The starting design was an antibody Fv set against a CdiI immunity protein domain-containing protein from Dyella.

Target sequence: MGRLDQFFGGYFHQDWSEDDSSWQAVVWRYRADGMGAEAGLVAEEIVQLINRNPDDDSLAAKLNQLGCFYWPGAKDLYRAWLFEVADALR

Starting Fv: VH: QVQLVQSGAEVKKPGASVKVSCKASGYDLKKRRMHWVRQAPGQGLEWMGWIGLRSGNVNFAQIFQGRVTLTRDTSISTAYMDLNRLKSDDTAVYYCAREEKREEGGQESIKAVWGAGTTVTVSS VL: DIQMTQSPSSLSASVGDRVTITCQASQDILIFLNWYQQQPGKAPKLLIYDASSLETGVPSRFSGSGSGTDFTFTISSLQPEDIGTYYCQQSLFDWTFGGGTKLEIK

Predicted complex (target, then binder):
């Protein structure tokens, strides 16, 4: 299981909003759970994911494959959200 | 609009237990947490813990661990707070507060809706 | 565990005065800071959420600002009905409340 599978599938699972009140809280808890050493590597892999999926539909499909249940309100909002997540992980 | 209706006032003796209920009106299968907060006379607000209404997952403030139990019954949209081994300094108003997700322009924010409170008096 | 330090603990002001209350978090809480008003005998009432967003039905004389660790709540022109105790509360993680500010009218 890769880093992005563990991050999105483990922390943005189908019931993620009962564990945390916001995606910012999810990222904060990820780092607090002792994943600080991994956080920078996850951020790098998120940027690579963005670059490899320049089309919004393909990016959304890949996030779904990774087990991400976060919904930003529209598919074209995932890209900006992922940059914010990568920034918050650093 | 969601409303939270809490059970009535309770008078208890030291060593007893109390169970306070909090019923949410409307559709209650949303993935949100119910918080419990208390306030002793003349004191500030003290967070006790939360329960995930769908999952049943719980988290407690450290000072209440071992004495508080949070449960819910999804069939009647009701959360419960049980506090055992009551002492006189557990005399307080007990509030439930439910997180409510607000979406505006694709941005998410979380705010809470509060119940009116349940007075629990512990005296000998 | 995130500690919230609220100042002042009490204050007294005249109708029409500008009132300012501050709240400091022990660590970065981004914008996840709420302000509540509690009048005697009543449940806390949400005024401001996410540091600066005004709750529906709350008069515009109430405002909030800040991010990170330093937050400010302001009443631009104090009214008689604003008497009560004000609390800040962080919601980034498990909830933590400030100690409260008791506001009295001269």
């Amino acid at each position: 299981m890769g880093r992005l599978d563990q991050f999105f599938g483990g922390y943005f699972h189908q019931d993620w909003s009962e564990d945390d009140s916001s995606w910012q809280a999810v990222v904060w808890r990820y780092r607090a759970d002792g994943m600080g050493a991994e956080a920078g590597l996850v951020a790098e892999e998120i940027v690579q994911l963005i670059n490899r999926n320049p089309d919004d539909d393909s990016l959304a499909a890949k996030l779904n494959q990774l087990g991400c249940f976060y919904w930003p309100g529209a598919k074209d909002l995932y890209r900006a959200w992922l940059f914010e997540v990568a920034d918050a992980l650093r | 609009q969601v409303q939270l209706v809490q059970s009535g006032a309770e008078v208890k003796k030291p060593g007893a237990s109390v169970k306070v209920s909090c019923k949410a009106s409307g559709y209650d299968l949303k993935k949100r947490r119910m918080h419990w907060v208390r306030q002793a006379p003349g004191q500030g607000l003290e967070w006790m813990g939360w329960i995930g209404l769908r999952s049943g997952n719980v988290n407690f403030a450290q000072i209440f661990q071992g004495r508080v139990t949070l449960t819910r019954d999804t069939s009647i949209s009701t959360a419960y707070m049980d506090l055992n081994r009551l002492k006189s300094d557990d005399t307080a108003v007990y509030y439930c507060a439910r997180e409510e997700k607000r979406e505006e322009g694709g941005q998410e924010s979380i705010k809470a809706v509060w119940g009116a409170g349940t007075t629990v008096t512990v005296s000998s | 565990d995130i500690q919230m330090t609220q100042s002042p603990s009490s204050l007294s002001a005249s109708v029409g005065d500008r009132v300012t209350i501050t709240c400091q978090a022990s660590q970065d809480i981004l914008i996840f800071l709420n302000w509540y008003q509690q009048q005697p005998g009543k449940a806390p009432k949400l005024l401001i959420y996410d540091a600066s967003s005004l709750e529906t039905g709350v008069p515009s004389r109430f405002s909030g600002s800040g991010s990170g660790t330093d937050f400010t709540f302001t009443i631009s022109s104090l009214q008689p009905e604003d008497i009560g105790t004000y609390y800040c509360q962080q919601s980034l993680f498990d909830w933590t409340f400030g100690g409260g500010t008791k506001l009295e009218i001269k």

All structures and effects here were computed by structure prediction, and none was measured. Numbering is sequential along each chain, with binder residues marked VH or VL.

VH faced an acidic stretch. The backbones of VH L53, R54 and S55 hydrogen-bonded to target E18, VH R54 formed a salt bridge with target D15, and VH K31 and R33 added hydrogen bonds nearby. VL covered the target helix around Q24, A25 and W28, chiefly through packing.

Variant 1 combined VL F32L with VL S91R and was predicted to diminish binding. VL F32 had rested against target S22 and Q24, while the VL S91 backbone hydrogen-bonded to target S21. The variant could not be placed reliably, so neither the lost ring nor the bulky arginine could be blamed. The starting design remained the incumbent, the best so far and the basis for further edits.

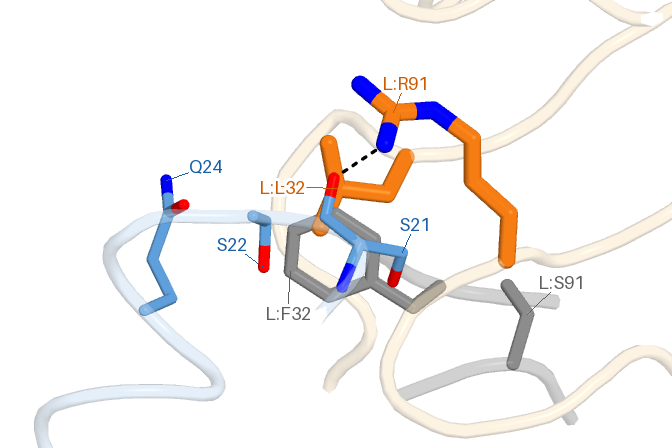
VL F32L and VL S91R near target S21, S22 and Q24, with old side chains gray, new ones orange and target residues blue. Each close-up shows one of several predicted models, with close polar atoms joined by dashes; the text goes by what most predictions agree on, which may be fewer bonds.

Variant 2, VL F93V, was predicted to boost binding and became the incumbent. The phenylalanine had lain against target R29, whereas valine met target W28. A compact, branched side chain may have fitted better beside that indole. VH N57 also gained a hydrogen bond to target D19.

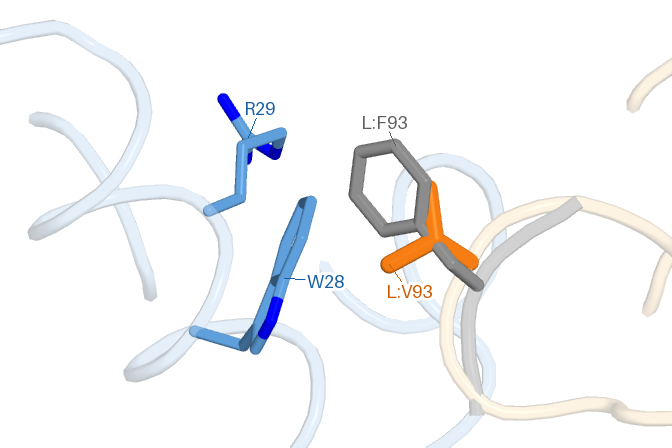
VL F93V with target W28 and R29.

VH G52P and VL D28G, paired in variant 3, were predicted to diminish binding sharply and were dropped. VH G52 had only grazed target E18, as VL D28 had target W28, and no dependable pose emerged afterward. Proline restricts a backbone and glycine loosens it, so either could have disturbed its loop.

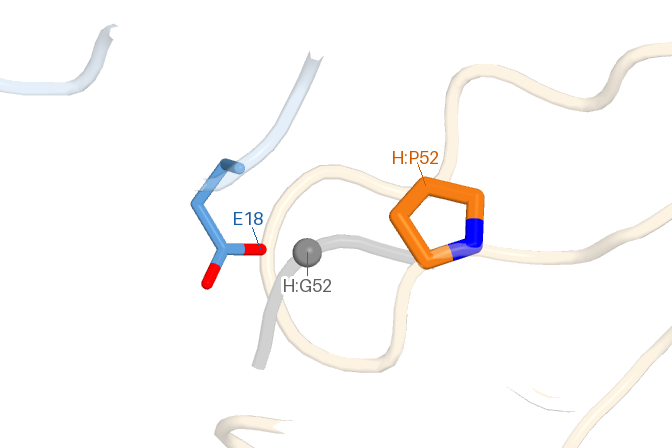
VH G52P beside target E18.

Variant 4 brought VH N57K and VL L30Y, which were predicted to boost binding and were both kept. At VH 57, the hydrogen bond to target D19 became a salt bridge, a natural match for a carboxylate. The tyrosine lay against target Q24, as leucine had. VL Q27 and the VL L92 backbone gained hydrogen bonds to target W28 and S21, respectively, and VL V93 reached target A25, although VH K31 lost its backbone bond to target S17. Neither edit could be credited alone.

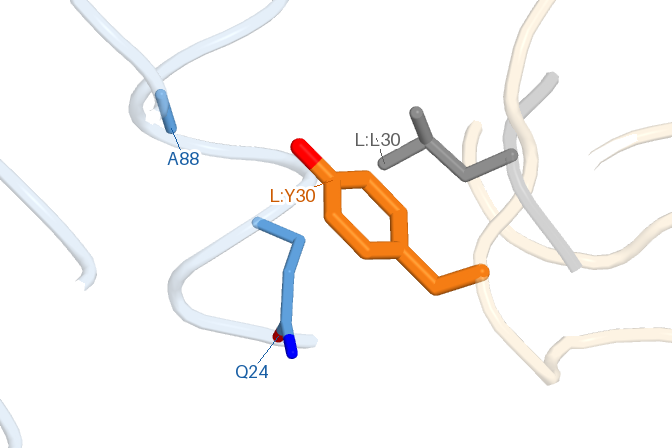
VL L30Y with target Q24 and A88.

With VH L53I, variant 5 left predicted binding about the same, and the incumbent stood. The leucine's backbone had hydrogen-bonded to target E18, which isoleucine merely brushed. That particular bond therefore seemed dispensable.

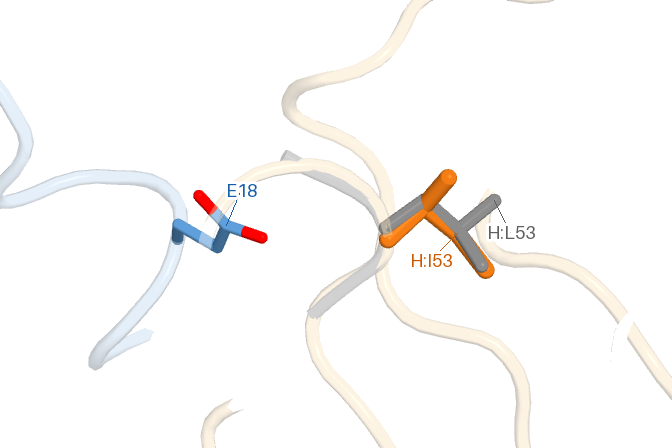
VH L53I beside target E18.

In variant 6, VH K101R and VH E104G were predicted to boost binding, giving a new incumbent. The lysine had scarcely reached target S17, but arginine packed against target S17 and S21 and hydrogen-bonded to both backbones, a role that suits its broad guanidinium group. VH 104 had no lasting contact before or after, though removing a negative charge near an acidic target may also have helped.

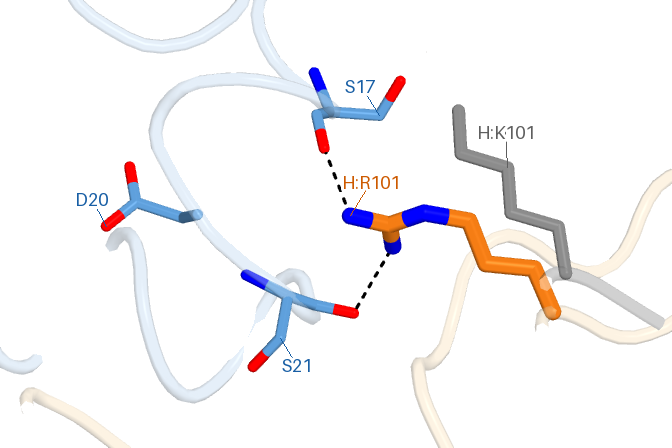
VH K101R with target S17, D20 and S21.

Variant 7, VH K31F, made little difference to predicted binding and was not kept. A salt bridge to target D15 disappeared, and the phenylalanine found no steady partner. The bridge apparently contributed little overall, as often happens when charges are exposed to water.

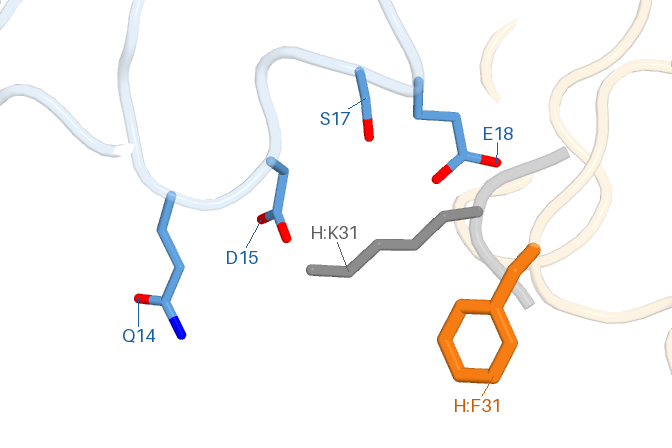
VH K31F with target Q14, D15, S17 and E18.

VH E108S, in variant 8, was predicted to diminish binding. Glutamate had packed against target S22, while the shorter serine only skimmed target S21. Reach may have mattered more here than shedding a negative charge, and the glutamate stayed.

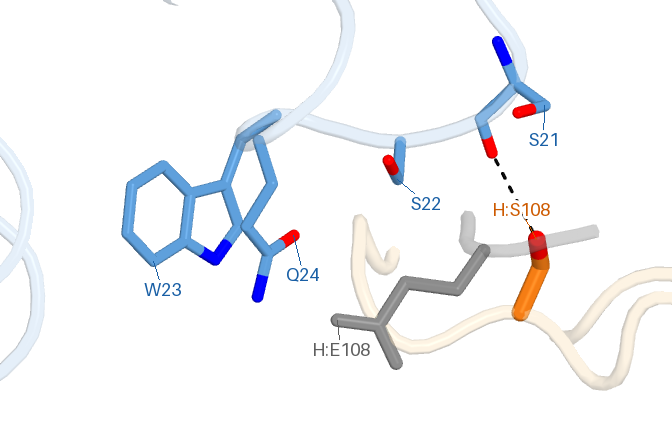
VH E108S with target S21 through Q24.

Variant 9 joined VH E108Y to VL Q27M and was predicted to diminish binding, so neither was retained. Packing at VH 108 moved from target S22 to W16. Methionine lay against target W28 but gave up the glutamine's hydrogen bond. VH R33, L53 and S55 also lost contacts with target E18, suggesting a disturbance beyond the edited sites.

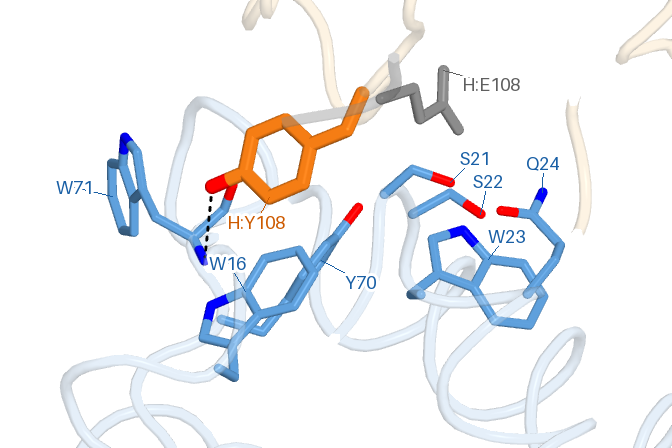
VH E108Y amid target residues including W16, S22, Y70 and W71.

For variant 10, VH S55G and VL F32P were predicted to diminish binding greatly, and the incumbent held. Glycine lost the serine's backbone and side-chain hydrogen bonds to target E18. Proline still met target Q24 but no longer S22. VH R33 stopped packing against target E18, and the VL L92 backbone bond to target S21 vanished. New packing between VL Y30 and target A88 evidently did not compensate.

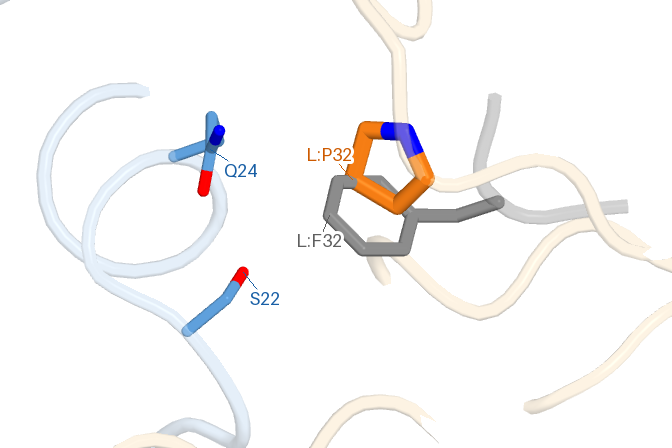
VL F32P with target S22 and Q24.

Variant 11 carried only VL L92Y, which was predicted to diminish binding severely and was discarded. Leucine had nestled against target Q24, A25 and W28 while its backbone bonded to target S21. With tyrosine there was no trustworthy pose, perhaps because the larger, rigid ring could not fit against the helix.

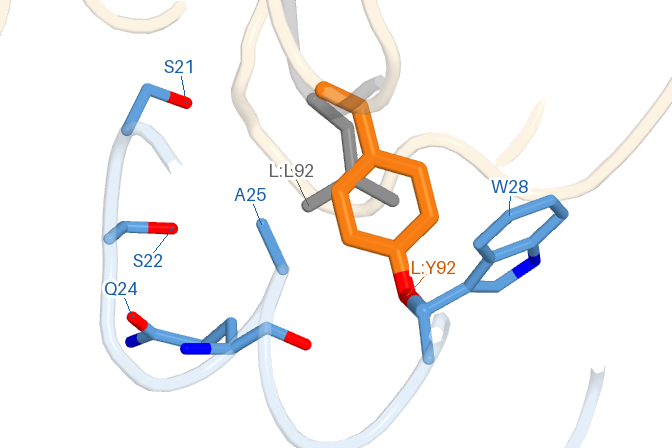
VL L92Y with target S21, S22, Q24, A25 and W28.

VL Y30E was predicted to diminish binding in variant 12, so tyrosine stayed. Both side chains packed against target Q24, and VH R33 and E108 even gained packing with target S21 and W23, respectively. The contacts did not explain the decline.

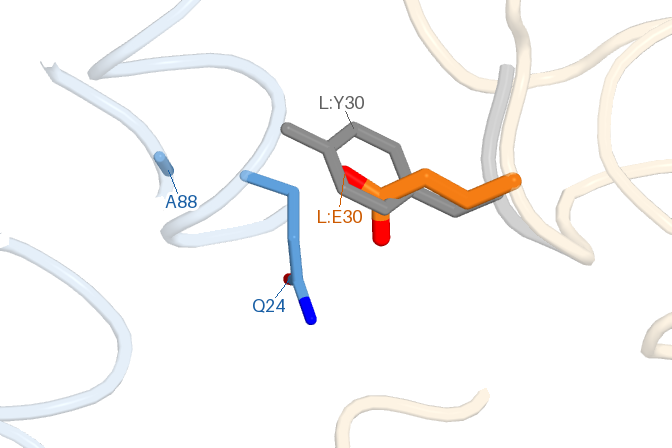
VL Y30E with target Q24 and A88.

Variant 13, VH G52R, was predicted to diminish binding and was set aside. Where glycine had hardly touched the target, arginine packed against target E18 and D19 and bonded to the E18 backbone, and VH R54 gained a salt bridge to target E18. However, that glutamate lost its packing with VH R33 and its bonds to the VH L53 and R54 backbones. The added bulk may have pushed the loop out of position.

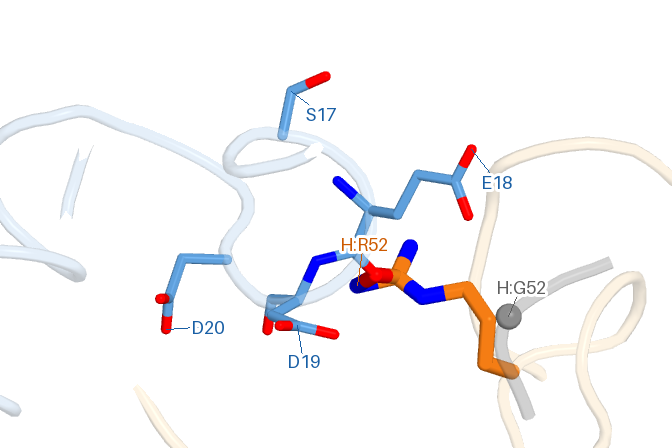
VH G52R with target S17 through D20.

In variant 14, VH R54K was predicted to boost binding and entered the incumbent. By then the arginine held only a backbone hydrogen bond to target E18. Lysine kept that and restored the salt bridge to target D15, while VH Q107 gained packing with target W71 and a bond to its backbone. Since the charge was unchanged, geometry was the likelier cause.

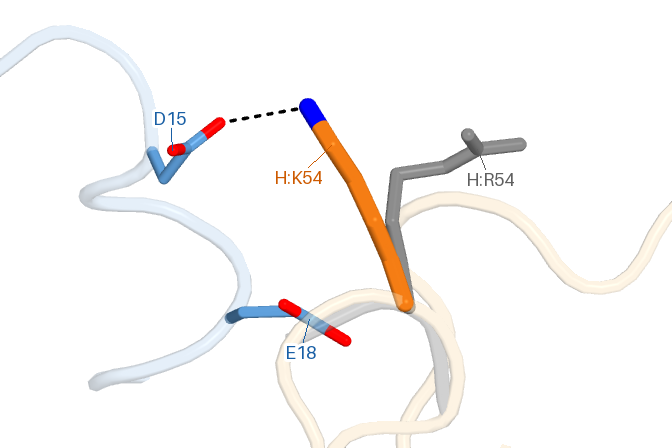
VH R54K with target D15 and E18.

Variant 15 paired VH K31L with VH G105D, which were predicted to boost binding and were carried forward. The lysine's salt bridge to target D15 went, as did the glycine's faint contact with target W71, P72 and G73, and neither replacement engaged the target steadily. VH R32 gained a hydrogen bond to the target S17 backbone, while VH R33, L53 and K54 lost contacts with target E18. The loops may have resettled, but the contacts offered no clear explanation.

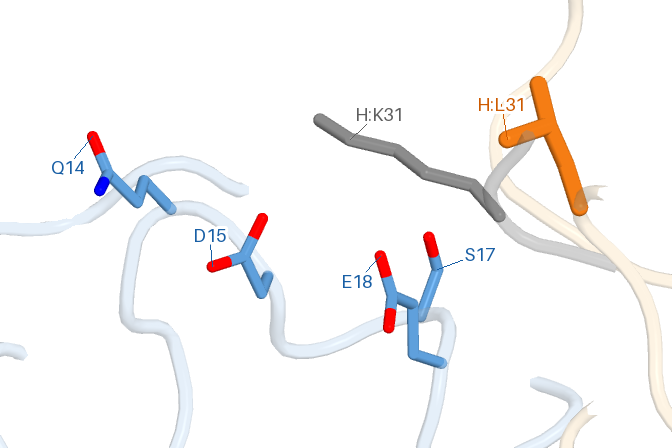
VH K31L with target Q14, D15, S17 and E18.

That variant was the best overall, with a confidently modelled interface, and its accumulated edits were predicted to boost binding greatly over the start.

Final Fv: VH: QVQLVQSGAEVKKPGASVKVSCKASGYDLKLRRMHWVRQAPGQGLEWMGWIGLKSGKVNFAQIFQGRVTLTRDTSISTAYMDLNRLKSDDTAVYYCAREERREGDGQESIKAVWGAGTTVTVSS VL: DIQMTQSPSSLSASVGDRVTITCQASQDIYIFLNWYQQQPGKAPKLLIYDASSLETGVPSRFSGSGSGTDFTFTISSLQPEDIGTYYCQQSLVDWTFGGGTKLEIK

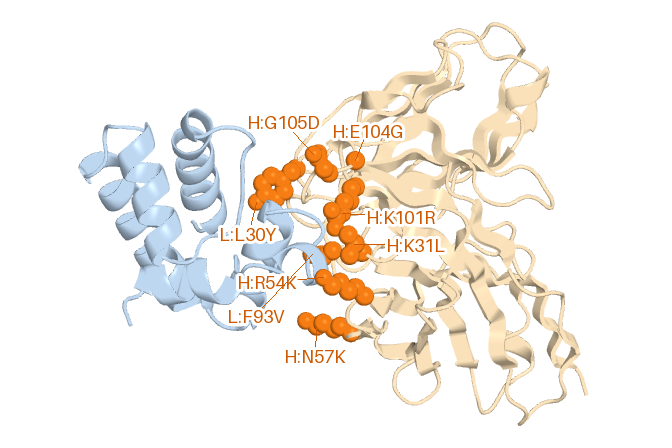
The whole final complex, with the target pale blue, the binder pale orange and side chains that differ from the start as orange spheres.

Against this target, the predictions favored positive side chains facing the acidic stretch, with VH K54 and K57 ending up paired to target E18 and D19. They also favored long polar side chains that could reach the target backbone: VH R32 and R33 at target S17 and D19, VH Q107 at target F69 and W71, and VH E108 at target W23. Around target Q24, A25 and W28, the preferred arrangement had aromatics at VL 30 and 32, modest aliphatic side chains at VL 92 and 93, and a hydrogen-bonding glutamine at VL 27.

The predictions disfavored arginine's bulk at VH 52, a tyrosine ring at VL 92, a short serine at VH 108 and glutamate at VL 30. Both variants that put proline into a contacting loop also fared very poorly, although each carried a glycine edit that may have shared the blame.